Mutating a helical minibinder against a metal-sulfur cluster assembly factor

The starting design was an 83-residue minibinder that laid its first helix across the target, a metal-sulfur cluster assembly factor from the DPANN group (possibly just one domain of it). Every structure and binding outcome here was computed, and none was measured.

Target: MISKENVIEALKQVFDPEIPVNVWDLGLIYDIQIREKDTVFLKMTMTSPACPFAGAIFANVEAKVKEITGAKKVEIEPTFDPPWNPETRMTPEGKAQMEMIR

Starting binder: SRAARREALIRTVEYYFKFLLARIPKRYREARRALREALEVARRSRDLRRAIRIVRENIDRFPPEYRESVRAELDEYERQINQ

Along that helix, the binder's Arg11 formed a salt bridge with target Glu62, while Thr12 and Tyr15 lay against the target helix containing Gly55. The binder's Lys18, Phe19, Ala22 and Arg23 covered a largely nonpolar patch around target Pro49, Pro78 and Phe80. From the binder's fourth helix, Glu73 reached target Pro52. Each variant was made from, and compared with, the best design so far, called the baseline.

The first variant was Y16T/K18W. The binder's Tyr16 had grazed target Gly55, and Lys18 had rested on target Pro78. Scoring placed this pair below the baseline in predicted binding. Thr16 still grazed Gly55 and Trp18 spread over target Ile76, Glu77 and Pro78, but the binder's Ala22 lost target Phe80. The bulky ring may have shifted the helix, though either mutation could have been responsible.

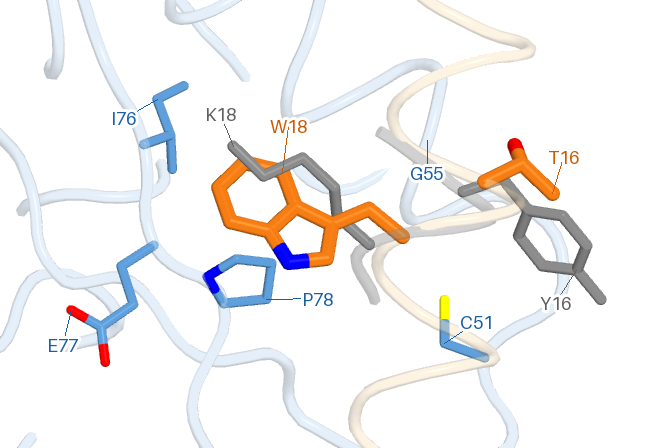
Y16T/K18W near target Gly55, Ile76, Glu77 and Pro78, with old side chains gray, new ones orange and target residues blue. These views use one predicted model apiece and draw its polar contacts as dashes; the description keeps to bonds found in a majority of the models.

R11F/T12L replaced the binder's salt bridge partner for target Glu62 and the threonine lying on target Gly55 and Ala56. The predicted outcome was a strongly destabilized complex. No reliable pose emerged, so new contacts could not be read. Phenylalanine cannot pair with a carboxylate, and leucine may have been too large for such a close approach between helices.

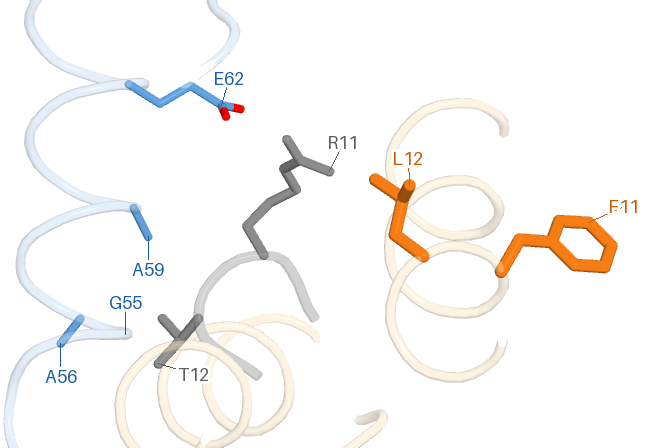
R11F/T12L overlaid on the baseline pose, beside target Gly55, Ala56 and Glu62.

F19M/A22Q changed the binder's Phe19, which sat among target Met46, Pro49, Ala54, Phe58 and Phe80, and Ala22, which touched target Pro78 and Phe80. Were the binder to take on both, a loss of binding would be expected. Met19 kept only Ala54 and Phe80, and Gln22 only Pro78. A flexible chain probably filled this hydrophobic hollow less well than a flat ring.

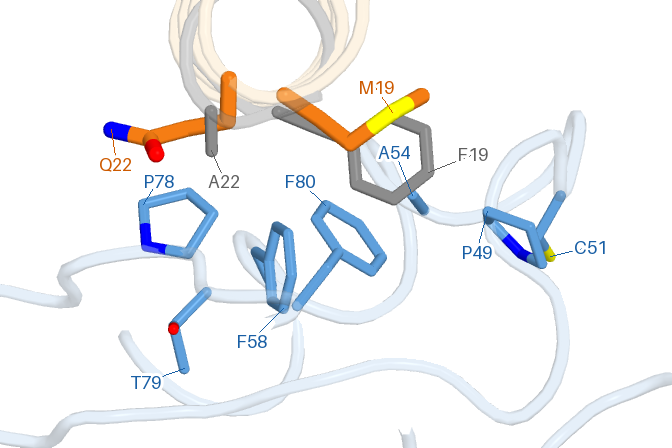
F19M/A22Q among target Pro49, Ala54, Phe58, Pro78 and Phe80.

A22Q/R23E altered the same alanine along with the binder's Arg23, which lay on target Pro49 and Phe80. The variant scored below the baseline in modelled binding. Glu23 kept both contacts, while Gln22 touched target Pro78 and Thr79 and again missed Phe80. Both new side chains were polar, plausibly a poor match for this greasy surface.

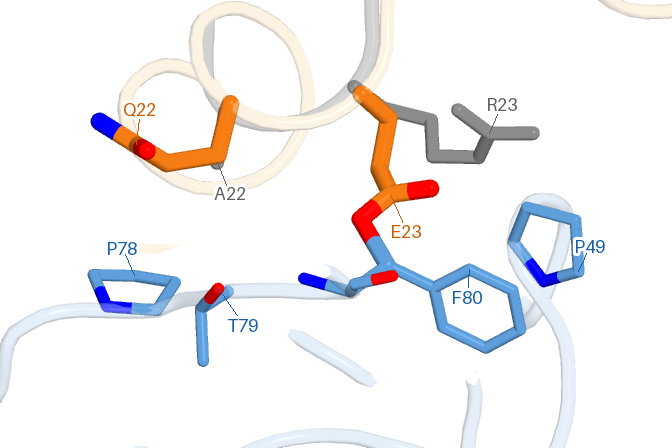
A22Q/R23E beside target Pro49, Pro78, Thr79 and Phe80.

Y15S/F19P exchanged two aromatic residues of the binder. Tyr15 had packed against target Gly55, Phe58, Ala59, Glu62 and Ile76 and hydrogen-bonded to Glu62, while Phe19 had filled the neighboring hollow. The computed outcome was severe destabilization, with no dependable pose. Two large packing surfaces were gone, and proline, lacking a backbone NH, may also have distorted the helix.

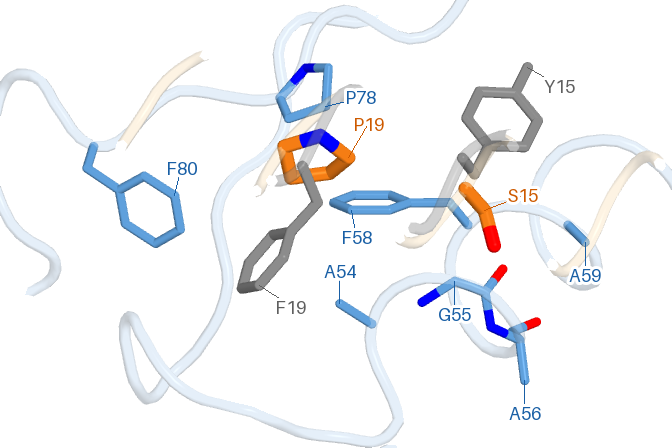
Y15S/F19P superposed on the baseline pose, near target Gly55, Phe58, Ala59 and Phe80.

Y15L/K18L/F19W changed those same two rings on either side of target Phe58, plus the lysine on target Pro78. With all three mutations, a large loss of binding was predicted, and the binder could not be placed with confidence. Hydrophobicity alone was apparently not enough: leucine lacks tyrosine's hydroxyl, and tryptophan may have overfilled the hollow.

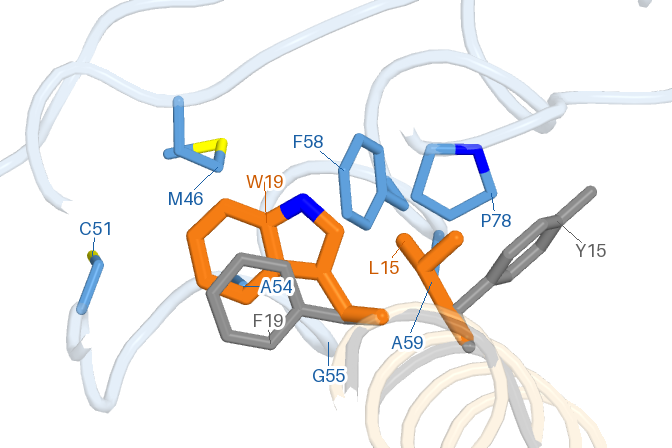
Y15L and F19W laid onto the baseline pose, near target Met46, Ala54, Gly55 and Phe58.

In A8F/T12S/E73Q, the binder's Ala8 had only brushed target Ala59, Thr12 had lain on target Gly55 and Ala56, and Glu73 had met target Pro52. Scoring put this variant above the baseline in predicted binding, and it became the new baseline. Phe8 covered target Ala56, Ala59 and Asn60, whereas Ser12 and Gln73 made only light contact. The added ring, burying a shallow stretch of target helix, was a plausible source of the gain, but it was not tested alone.

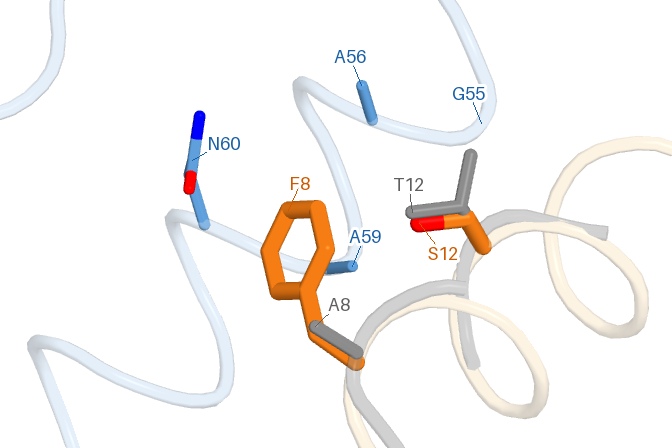
A8F and T12S against target Gly55, Ala56, Ala59 and Asn60.

R11H/F19G replaced the arginine paired with target Glu62 and the ring seated by target Phe58 and Phe80. The complex was predicted to be far less stable, and no convincing pose was found. Histidine is shorter than arginine and mostly neutral, while glycine would leave the hollow empty and loosen the helix.

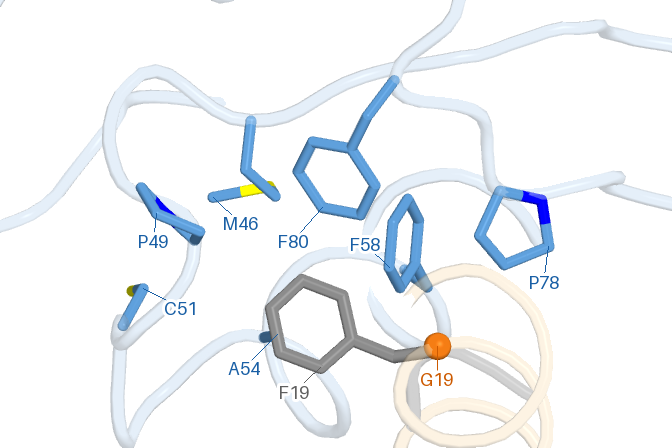
F19G overlaid on the baseline pose, among target Met46, Pro49, Phe58 and Phe80.

Y15R/K18S changed the tyrosine bonded to target Glu62 and the lysine resting on target Pro78. Were the binder to adopt them, much weaker binding would be expected. The model gave no trustworthy placement. Arginine could in principle pair with Glu62, but it probably could not reproduce the ring's packing against target Phe58 and Ile76.

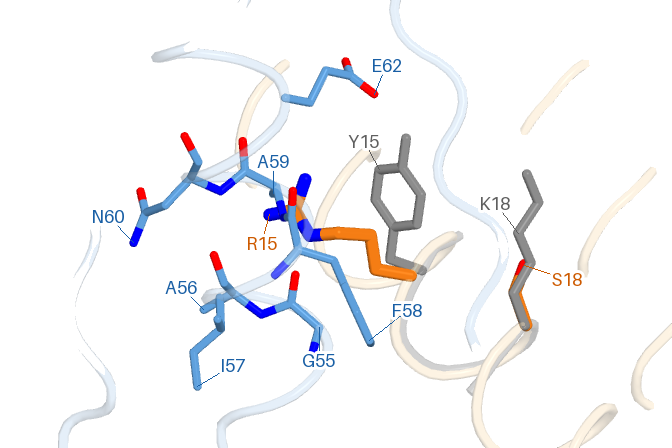
Y15R/K18S superposed on the baseline pose, near target Gly55, Phe58, Ala59 and Glu62.

F8Y/Y15K added a hydroxyl to the ring covering target Ala56, Ala59 and Asn60, and replaced the tyrosine beside target Phe58. Predicted binding fell far below the baseline, without a reliable pose. Burying a charge at binder position 15 seemed the likelier cause, so little could be concluded about tyrosine at position 8.

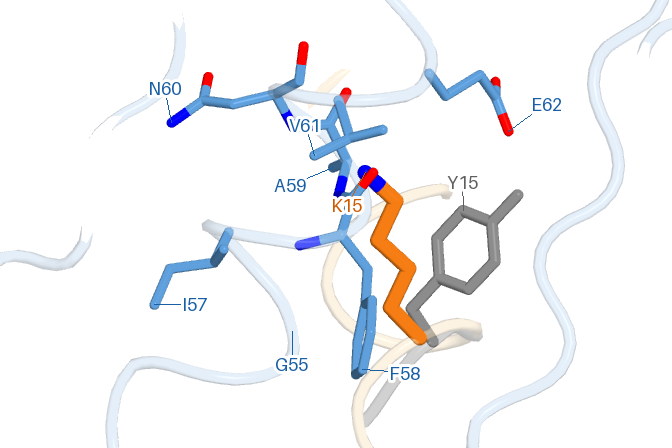
Y15K laid onto the baseline pose, near target Gly55, Phe58, Ala59 and Glu62.

In S12F/F19L/Q73W, the binder's Ser12 had skimmed target Gly55, Ala56 and Ala59, Phe19 had occupied the hollow, and Gln73 had grazed target Pro52. The modelled outcome was a greatly destabilized complex with no settled arrangement. A ring at position 12 may have held the helices apart, and leucine may have underfilled the hollow.

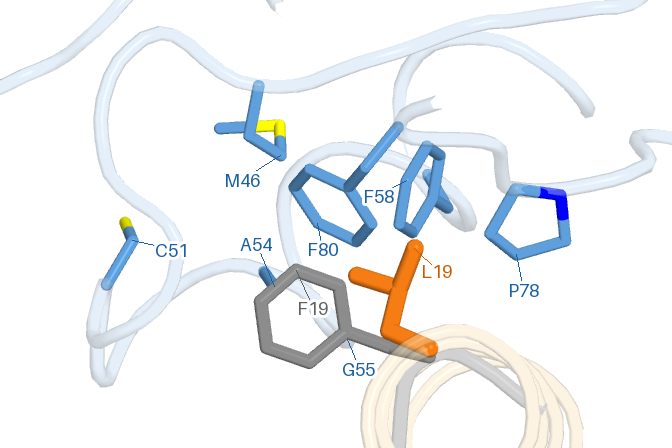
F19L overlaid on the baseline pose, near target Met46, Ala54, Phe58 and Phe80.

R23N/Y77R changed the arginine on target Pro49 and Phe80 and the binder's Tyr77, which had lightly touched target Gly55. With this pair, essentially no change in binding was predicted, and the baseline was kept. Asn23 held both contacts and Arg77 grazed target Pro52, while the binder's Gln73 now packed against Pro52 and hydrogen-bonded to its backbone. Arginine thus seemed dispensable at position 23, although opposing effects could have cancelled.

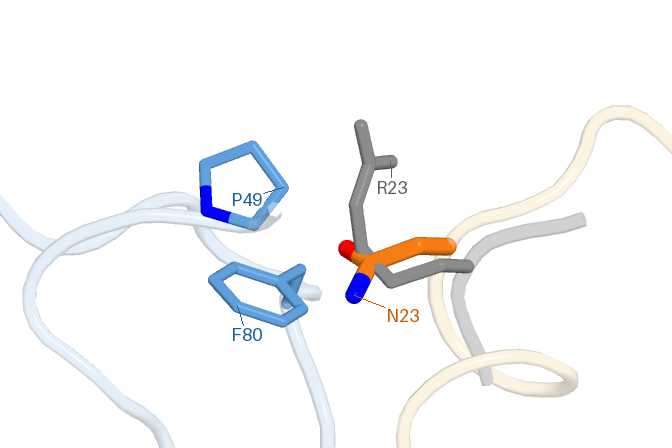
R23N beside target Pro49 and Phe80.

F8S/A22G/R23A shortened three binder side chains: Phe8 on target Ala56, Ala59 and Asn60, Ala22 on target Pro78 and Phe80, and Arg23 on target Pro49 and Phe80. Scoring placed the variant below the baseline in expected binding. Ser8 made no lasting contact and Gly22 only brushed Phe80, though Ala23 kept both partners. The binder's Ser12 gained a hydrogen bond to the target Ala56 backbone, Phe19 reached target Pro78, and Tyr66 met target Ala50. These apparently did not repay the lost nonpolar packing.

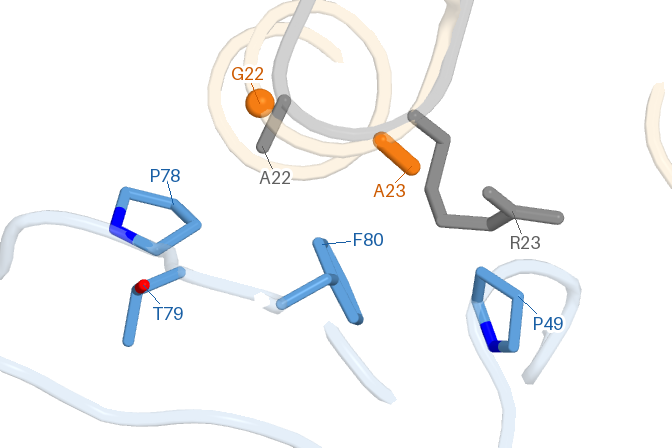
A22G and R23A near target Pro49, Pro78 and Phe80.

K18I/A22M/Q73L made three binder positions more hydrophobic. Lys18 had touched target Pro78, Ala22 target Pro78 and Phe80, and Gln73, faintly, target Pro52. The predicted outcome was heavy destabilization, and the pose was uncertain. Branched isoleucine and long methionine may have crowded Pro78, but no contacts were available to confirm this.

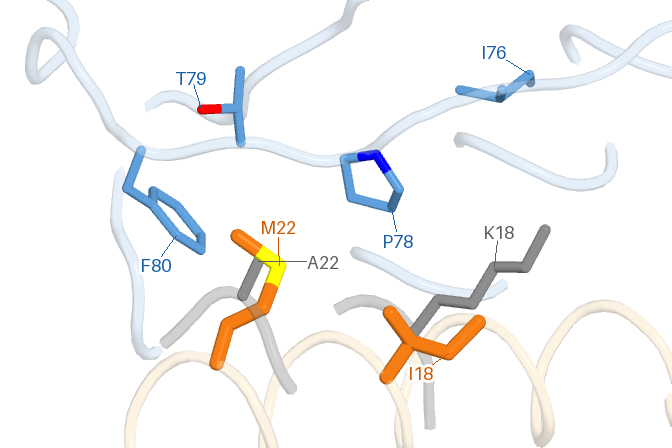
K18I and A22M near target Ile76, Pro78, Thr79 and Phe80.

Y15R/Y16F replaced the tyrosine packed against target Phe58 and Ile76, and its neighbor, which had grazed target Gly55. Were the binder to carry both, a steep loss of binding would be expected. No credible pose resulted. Since Y16F removed only a hydroxyl, suspicion fell again on arginine at position 15.

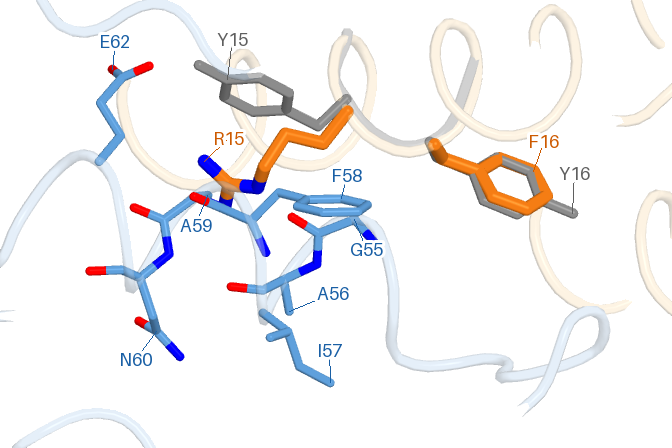
Y15R/Y16F superposed on the baseline pose, near target Gly55, Phe58, Ala59 and Glu62.

R11N/Y15W/Y16Q changed both binder partners of target Glu62, along with the tyrosine near target Gly55. The variant ranked far below the baseline in computed binding and lacked a dependable pose. Tryptophan is aromatic but differs from tyrosine in shape and hydrogen-bond geometry, and asparagine cannot form a salt bridge, so the hold on Glu62 may have been lost entirely.

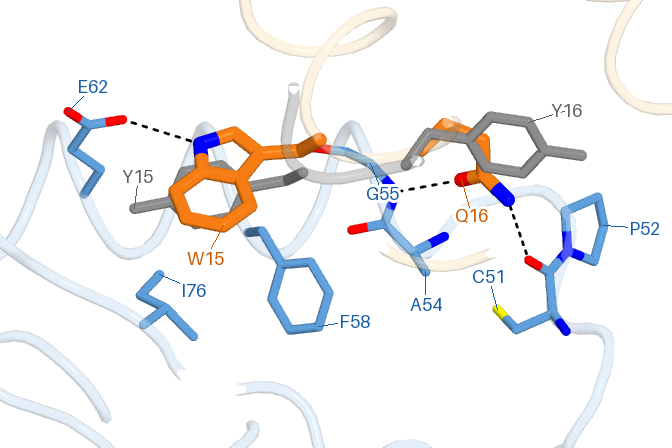
Y15W and Y16Q near target Gly55, Phe58, Glu62 and Ile76.

F62I/Y66D changed the binder's Phe62, in a loop, and Tyr66, in the fourth helix, neither of which steadily touched the target. The predicted outcome was a more stable complex, and this became the baseline. The new residues stayed clear of the target too, but the binder's Arg23 gained a hydrogen bond to the backbone of target Pro49. Direct contacts did not explain the gain, which may have come from a subtle adjustment of the binder's fold.

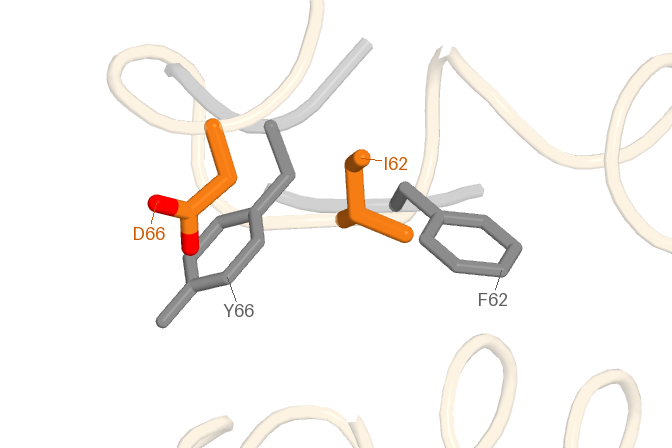
F62I/Y66D on the binder, with no target residue close enough to be drawn.

R23W/Q73E replaced that arginine, which also packed on target Pro49 and Phe80, and the glutamine grazing target Pro52. With these mutations, an improvement in binding was predicted, and both were carried forward. Trp23 lay on Pro49 and Phe80 without the arginine's hydrogen bond, and Glu73 hydrogen-bonded to the backbone of target Phe53. The binder's Phe19 added target Pro78 and Ser69 met target Ala50, while Lys18 lost a hydrogen bond to the target Ile76 backbone. An indole suits proline and phenyl rings, and a carboxylate suits a backbone NH, so either mutation could have helped.

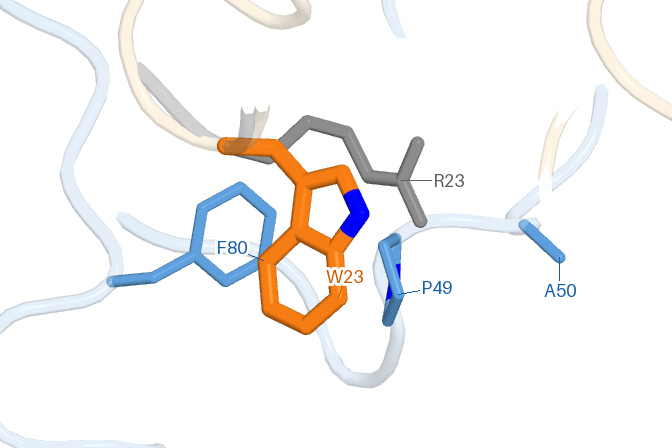
R23W beside target Pro49, Ala50 and Phe80.

That variant was the best overall, with a confidently modelled interface and far better predicted binding than the start. It carried A8F/T12S/R23W/F62I/Y66D, with position 73 back at its original glutamate.

Final binder: SRAARREFLIRSVEYYFKFLLAWIPKRYREARRALREALEVARRSRDLRRAIRIVRENIDRIPPEDRESVRAELDEYERQINQ

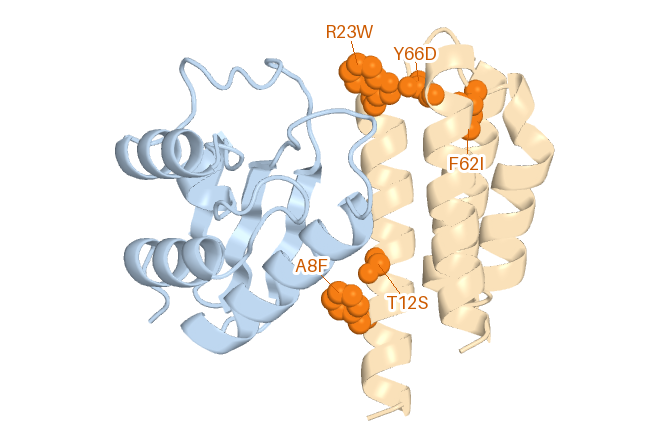
The final complex, with the target pale blue, the binder pale orange and side chains that differ from the start shown as orange spheres.

For this target, the predictions favored a helix anchored by Tyr15, which combined ring packing with a hydrogen bond to target Glu62, and Phe19, which filled the hollow lined by target Met46, Ala54, Phe58 and Phe80. They favored flanking these with further rings, Phe8 over target Ala56 and Ala59 and Trp23 on target Pro49 and Phe80. The best design also kept Arg11 paired with target Glu62, Lys18 on target Pro78, small side chains at positions 12 and 22, and Glu73 at the target Phe53 backbone.

The predictions argued against replacing Tyr15 or Phe19, even with other hydrophobic residues, against giving up the charge of Arg11, and against bulk at positions 12 and 22. Because mutations always came in groups, these preferences remained inferences about each position.